# Designing a minibinder against a DUF2185 protein

The target is a protein containing DUF2185, a domain of unknown function. Its binding site combines a hydrophobic patch, an acidic cluster and lysine-bearing segments. The binder is a helical protein of 94 residues.

Target sequence: MSNDWAFAEPQTHAVVTLKQITEGEAPILLVFHEKSDGDWLFLDGGPFSVEEASLVPFQTIATLDPSIVELAKLPPGWTAKRSARGEPWQCSPSKELPEA

Starting binder: SERRERLRREAEKLVERLEENPEFSKEELILLLKLLKALLRIYGEDDPEFDEYVERAEELLERVKEAAEDEESIQEAIREFIEFIREIIREVAR

The predicted pose of the binder on its target:
Amino acid sequence: MSNDWAFAEPQTHAVVTLKQITEGEAPILLVFHEKSDGDWLFLDGGPFSVEEASLVPFQTIATLDPSIVELAKLPPGWTAKRSARGEPWQCSPSKELPEA
Amino acid sequence: SERRERLRREAEKLVERLEENPEFSKEELILLLKLLKALLRIYGEDDPEFDEYVERAEELLERVKEAAEDEESIQEAIREFIEFIREIIREVAR
Repeated sequence: MSNDWAFAEPQTHAVVTLKQITEGEAPILLVFHEKSDGDWLFLDGGPFSVEEASLVPFQTIATLDPSIVELAKLPPGWTAKRSARGEPWQCSPSKELPEA
Repeated sequence: SERRERLRREAEKLVERLEENPEFSKEELILLLKLLKALLRIYGEDDPEFDEYVERAEELLERVKEAAEDEESIQEAIREFIEFIREIIREVAR
């Protein structure tokens, strides 16, 4: 049991990811924190099949890759990406409806 | 390109899935729309036309979230979803 949970969402909060990530075959390289419902998507940044999508507890992702704790303050409506595991996250607002 | 061809194939799978099982829950439709939006962002990163598709996917996602839980409302959302995906398929195949 972890007492040091850094995210605003509870550890049991369901998040979207890919089977290749949960099976340890692909790294997490692209993260969306959705503005509309505050959901989280943890993706490998490359092409994926819809059959590979899954919902898992947030804690499952944090256990698989503890470096996502660096994104605990990523605001809703923002995207984080990196070129490889171990590289710094580059965070920016997600491309959505422009204000203009 | 290979990424655009893969997008087309995944989009076709979404249409097939929606047509074969029209009794999706609201939650399942929301998941599929989020996946489509993610695919569009990944493959359309440098194409302004795909920025428009991402915006339309977000608008559809909001409408699905606000839709009534009754069967007619969900079926209408499914039809809108299918039509949108078919438009994307046509553009990617060009």

All structures and binding effects here come from computation, and none has been tested experimentally. Every mutation is in the binder, and each mutant is built on and compared with the current lead, initially the starting binder.

## R6H + K37R + E52P

Binder Arg6 rests on target Pro47, Lys37 pairs with target Glu34, and Glu52 has no lasting contact.

The mutant is predicted to bind more tightly and becomes the current lead. His6 keeps the proline contact, while Arg37 bridges target Glu34 and Asp39. Arginine's broad charged group may suit this acidic cluster, though its contribution is not isolated.

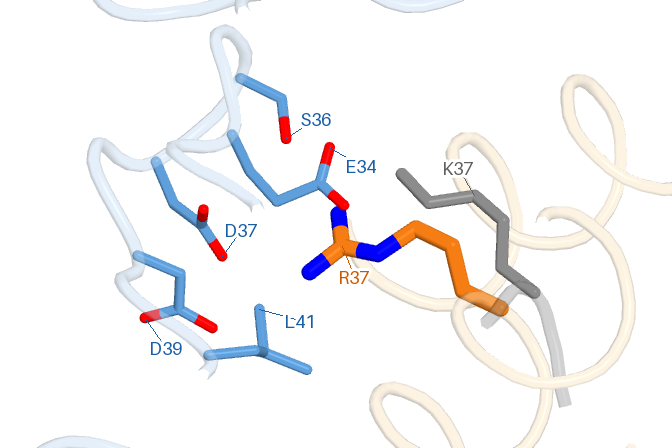
K37R near target Glu34, Ser36, Asp37 and Asp39, with the old side chain gray, the new one orange and target residues blue. Each close-up shows one of several predicted models, with close polar atoms joined by dashes; the discussion ignores those that don't recur across predictions.

## H6E

Binder His6 lies against target Pro47.

Predicted binding is essentially unchanged, so histidine stays. Glutamate makes the same contact, suggesting that this packing does not require a ring.

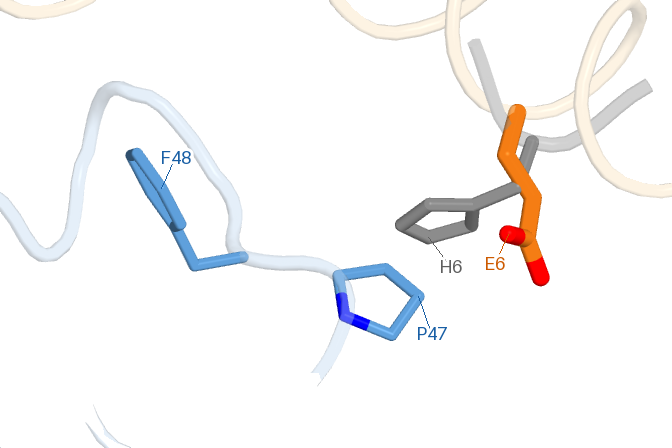
H6E beside target Pro47 and Phe48.

## R17K

Binder Arg17 only grazes target Val50 and Glu51.

The calculation shows no real preference, and arginine is kept. Lysine makes no persistent contact, consistent with a peripheral position.

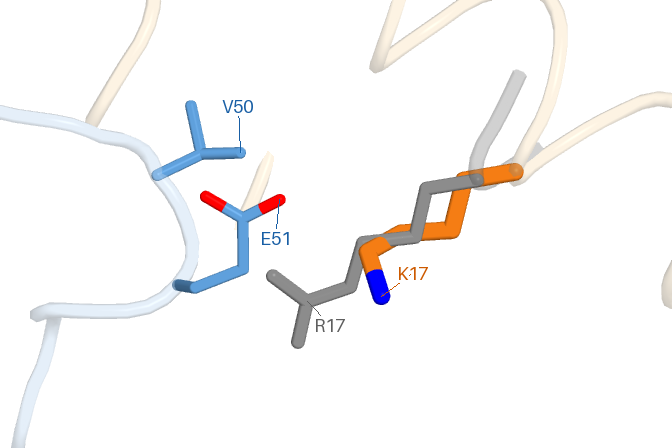
R17K near target Val50 and Glu51.

## D51F

Asp51, in the binder's third helix, forms a salt bridge with target Lys95.

The predicted effect is positive, and the mutant becomes the current lead. Phenylalanine lies along target Lys95, Glu96 and Leu97, and binder Pro52 now reaches that leucine too. Broader packing probably outweighs the lost charge pair.

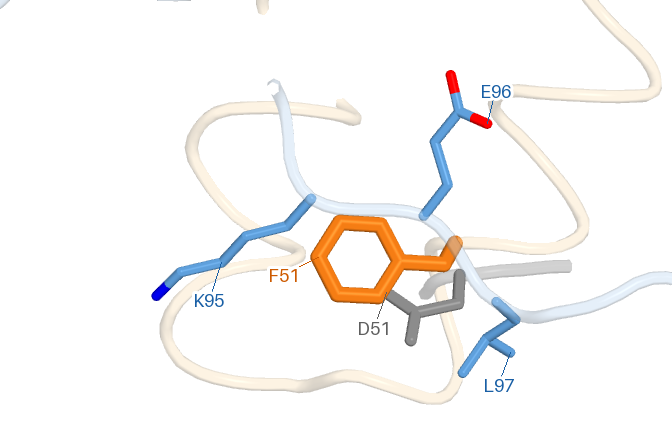
D51F beside target Lys95, Glu96 and Leu97.

## E55A

Binder Glu55 has no stable partner on the target.

Predicted binding stays about level, and the mutation is dropped. Alanine makes no contact either, so little seems to be at stake.

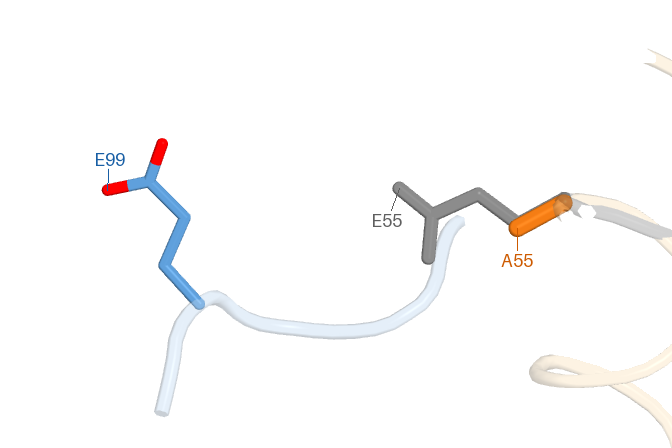
E55A with target Glu99.

## P52F + E58W

Binder Pro52 touches target Leu97, and Glu58 sits near the like-charged target Glu34.

This mutant is predicted to bind more weakly and is discarded. Phe52 keeps the leucine contact and Trp58 meets target Ser36, but binder His6 loses target Pro47 and Phe48. The added bulk may shift the binder's seating.

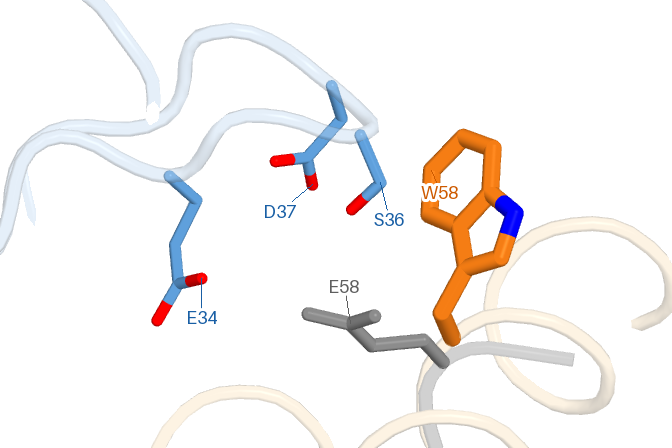
E58W near target Glu34, Ser36 and Asp37.

## L35V + E55K

Binder Leu35 contacts target Val16, Phe48, Val50 and Ala53, while Glu55 has no partner.

Predicted binding is stronger, making this the current lead. Val35 keeps these contacts except Val16, and binder Leu31 regains contact with target Leu55. Valine may let the helix settle better. Lys55 makes no steady contact but could complement the target's overall negative charge.

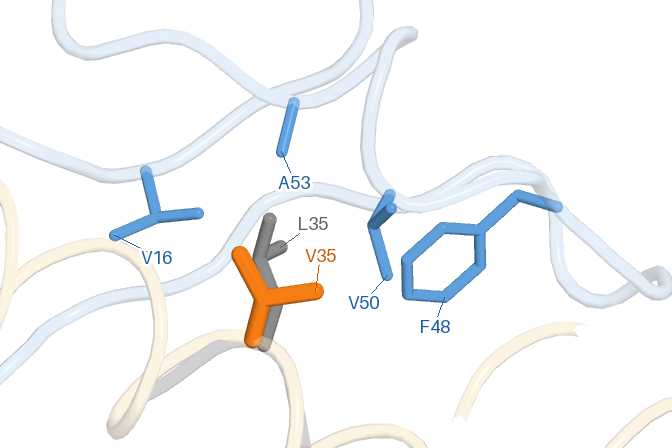
L35V among target Val16, Phe48, Val50 and Ala53.

## E10D + R41L + L61I

Binder Glu10 hydrogen-bonds to target Ser49 and the Val50 backbone. Arg41 engages target Phe32, Glu34 and the Lys95 backbone, while Leu61 skims target Asp37.

The predicted effect is negligible, and the current lead stands. Asp10 retains the backbone bond, Leu41 keeps only the Phe32 packing, and Ile61 has no partner. New contacts elsewhere, including binder Lys34 with target Asp37, may offset the losses.

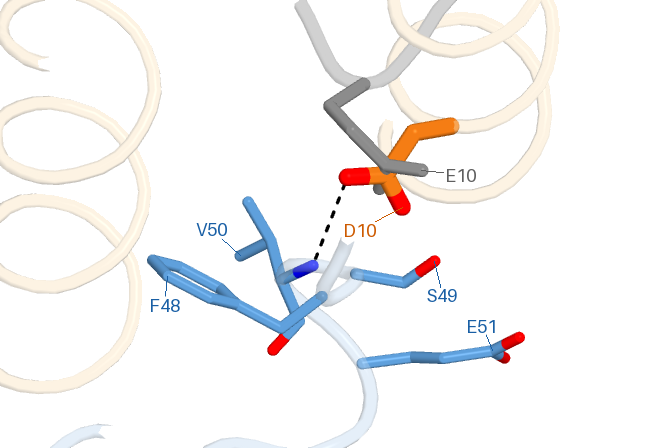
E10D beside target Phe48, Ser49, Val50 and Glu51.

## E10D + K13R + E45R

Binder Glu10 bonds to target Ser49 and Val50. Lys13 pairs with target Glu51, and Glu45 with target Lys81.

Predicted binding is much weaker, so all are rejected. Asp10 loses the hydrogen bonds, Arg13 loses the salt bridge, and Arg45 puts positive charge beside target Lys81. Since E10D was tolerated earlier, the broken charge pairs are likelier causes.

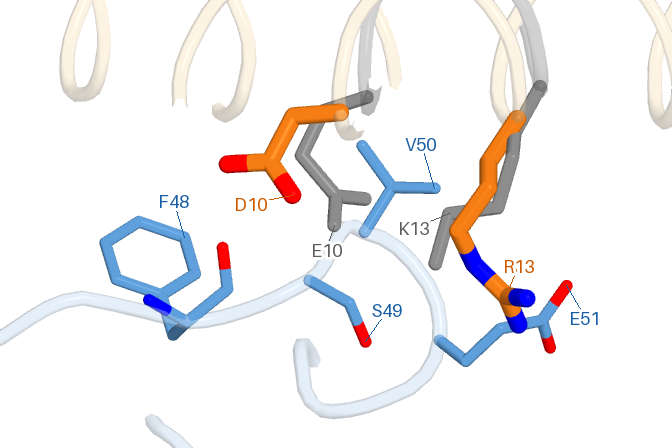
E10D and K13R near target Phe48, Ser49, Val50 and Glu51.

## A38V + F51L

Binder Ala38 touches target Phe32, and Phe51 covers target Lys95 through Leu97.

The calculation rates the mutant about equal to the current lead, which stays. Val38 adds target Leu41 and Phe48, but binder Val35 loses Phe48 and Ala53 on the target. Leu51 still reaches target Lys95 and Leu97. Packing seems redistributed more than improved.

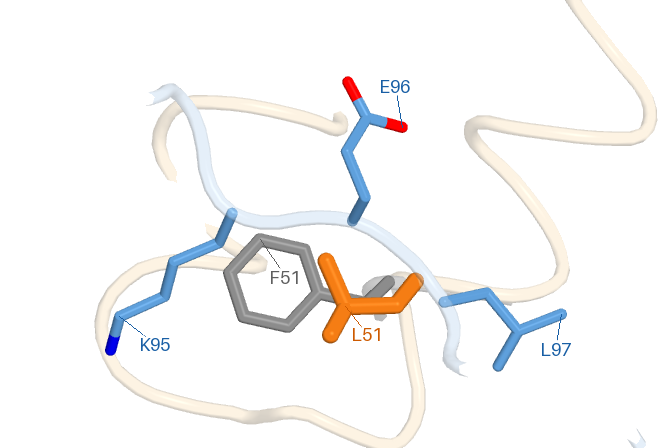
F51L beside target Lys95, Glu96 and Leu97.

## K34M + E58K

Binder Lys34 touches target Val16 and pairs with target Asp39. Glu58 lies against target Ser36, near target Glu34.

The pair is disfavored by the calculation and set aside. Met34 preserves the packing without the salt bridge, and Lys58 keeps Ser36 without gaining a charge partner. Losing the Asp39 pairing plausibly costs more than relieving repulsion returns.

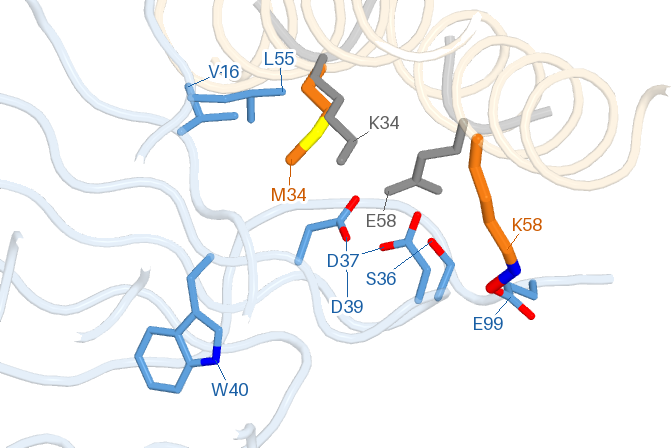
K34M and E58K near target Val16, Ser36, Asp37 and Asp39.

## R41H + P52L

Binder Arg41 rests on target Phe32 and bonds to target Glu34 and the Lys95 backbone. Pro52 touches target Leu97.

The predicted effect is negative, so neither is kept. His41 retains Phe32 and hydrogen-bonds to Glu34, while Leu52 retains Leu97. Arginine's lost bonds are an incomplete explanation, since R41L was tolerated; histidine's shape or the removal of proline may matter.

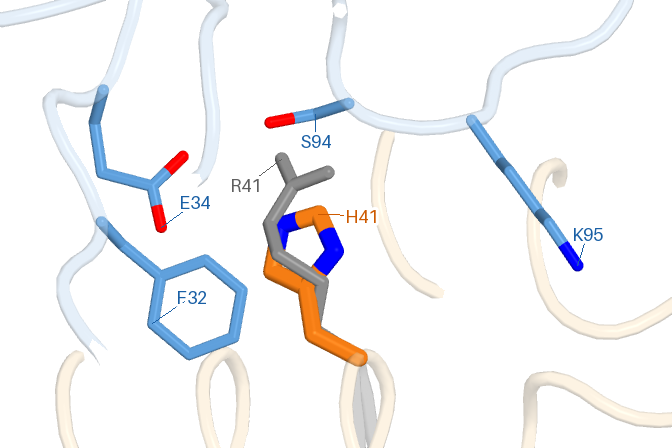
R41H among target Phe32, Glu34, Ser94 and Lys95.

## R37L + L39Q + F51D

Binder Arg37 bonds to target Glu34, Ser36, Asp37 and Asp39. Leu39 touches target Phe48, and Phe51 lies along target Lys95 through Leu97.

The mutant is predicted to bind more weakly and is not adopted. Leu37 abandons the polar network, a likely cost, and Asp51 trades the ring's packing for a Lys95 salt bridge and contact with target Pro98. Gln39 adds a hydrogen bond to the Phe48 backbone.

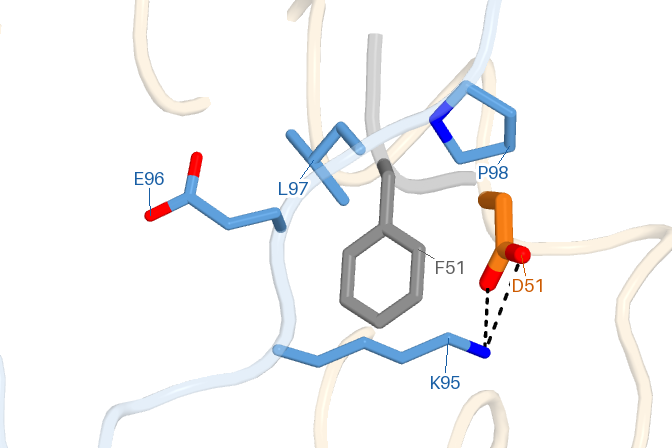
F51D near target Lys95, Glu96, Leu97 and Pro98.

## L31F + L39Q

Binder Leu31 touches target Leu55, and Leu39 touches target Phe48.

The calculation favors this mutant, which becomes the current lead. Phe31 spreads across target Ala53, Ser54 and Leu55, while Gln39 both packs against Phe48 and bonds to its backbone. Wider coverage and a satisfied backbone group could each help.

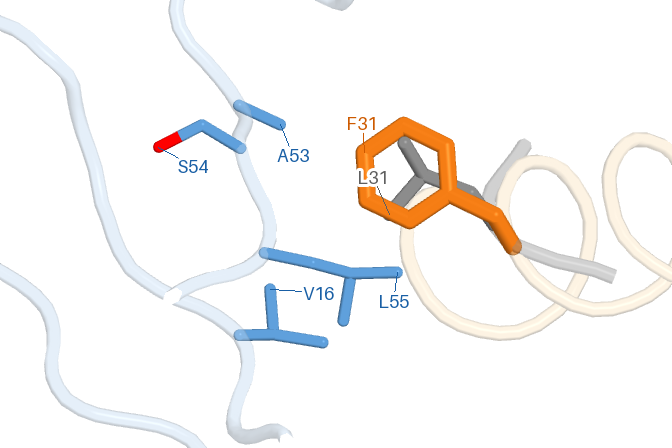
L31F near target Val16, Ala53, Ser54 and Leu55.

## E10R + R37W + Q39L

Binder Glu10 bonds to the target's Val50 backbone, Arg37 to its acidic cluster, and Gln39 to its Phe48 backbone.

The predicted effect is strongly negative, and the current lead is retained. Arg10 shifts to Phe48, Trp37 packs against target Phe32 and Glu34 without salt bridges, and Leu39 loses the hydrogen bond. The new packing apparently cannot replace these polar anchors.

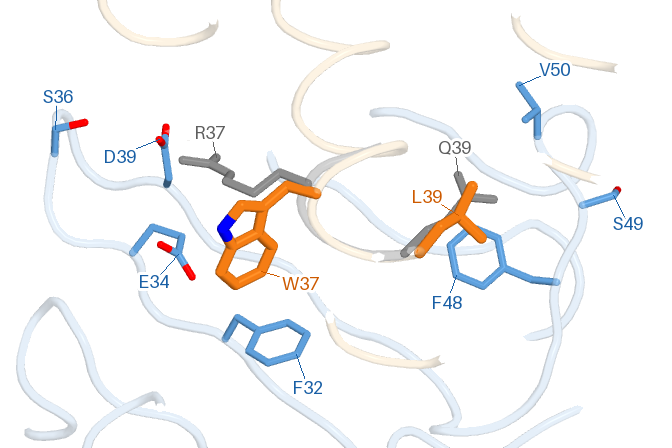
R37W and Q39L near target Phe32, Glu34, Asp39 and Phe48.

## H6I + R41F

Binder His6 contacts target Pro47 and Phe48, while Arg41 engages target Phe32, Glu34 and Lys95.

This mutant is predicted to bind far more weakly and is dropped. Ile6 scarcely reaches Pro47, and Phe41 keeps only Phe32. Binder Arg37 also loses target Ser36 and Asp39, so a rigid ring may disturb neighboring contacts, though H6I could share the blame.

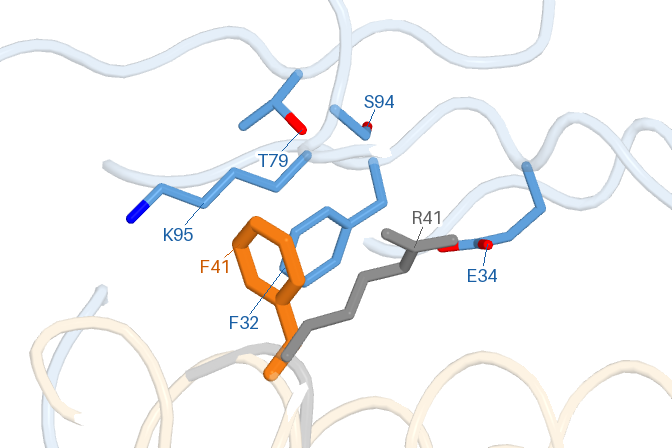
R41F among target Phe32, Glu34 and Lys95.

## F51D + E58A + E62R

Binder Phe51 covers target Lys95 through Leu97, Glu58 sits by target Glu34 and Ser36, and Glu62 has no partner.

Predicted binding hardly moves, and none is kept. Asp51 touches only target Glu96, Ala58 brushes Ser36, and Arg62 remains unpaired. Reduced repulsion and a new salt bridge from binder Arg41 to target Glu96 may compensate for the missing ring.

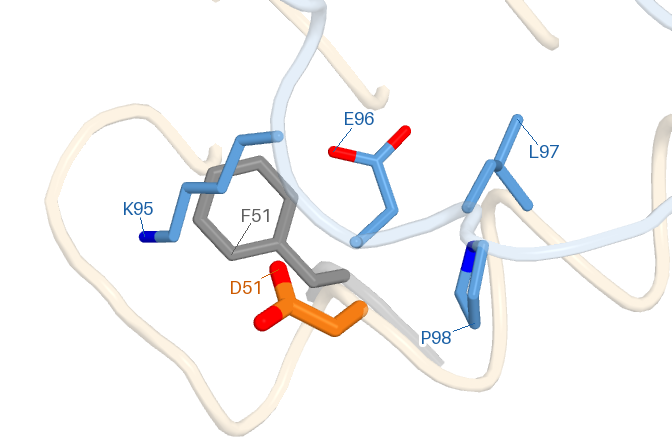
F51D beside target Lys95, Glu96, Leu97 and Pro98.

## D46G + E62R

Neither binder Asp46 nor Glu62 contacts the target steadily.

The predicted effect is neutral, leaving the current lead in place. Their replacements make no lasting contacts either, as expected outside the interface.

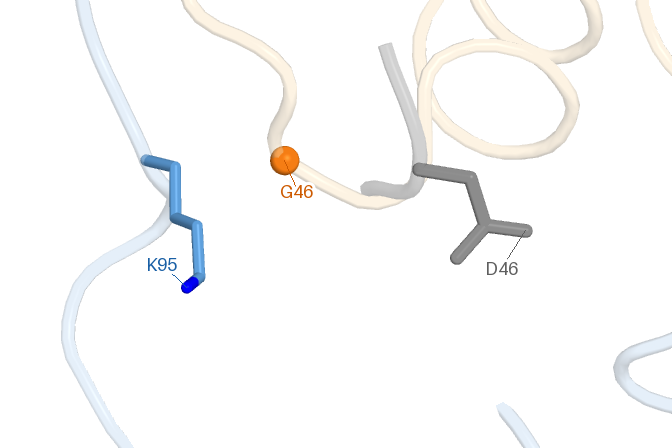
D46G near target Lys95, with the old binder superimposed on the new pose.

## What this target wants

The best design carries R6H + L31F + L35V + K37R + L39Q + D51F + E52P + E55K. It is predicted to bind far more tightly than the starting binder, with a confidently modeled interface.

Final binder: SERREHLRREAEKLVERLEENPEFSKEELIFLLKVLRAQLRIYGEDDPEFFPYVKRAEELLERVKEAAEDEESIQEAIREFIEFIREIIREVAR

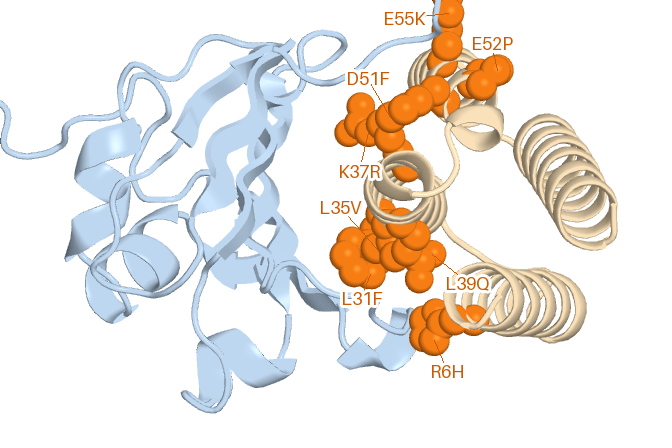
The final complex, with the target pale blue, the binder pale orange and side chains changed from the start as orange spheres.

The predictions favor a nonpolar center on the binder's second helix: an aromatic at 31 over target Ala53 to Leu55, compact side chains at 35 and 38, and Ile42 against target Leu30, Phe32 and Phe48. Glutamine at 39 adds a backbone hydrogen bond. On the third helix, a hydrophobic residue at 51 and proline at 52 suit target Lys95 to Leu97, although other changes can offset losing the former.

Around this center, they favor complementary polar groups: binder Lys34 and Arg37 toward the acidic cluster, Lys13 toward target Glu51, Glu45 toward target Lys81 and Lys95, and an acid at 10 for the target's Val50 backbone. Arginine fits position 41, where leucine is tolerated.

The features to avoid, inferred from combined mutations, are uncharged residues at binder positions 34 and 37, positive charge at 10 or 45, rings at 41, and larger hydrophobic residues at 52.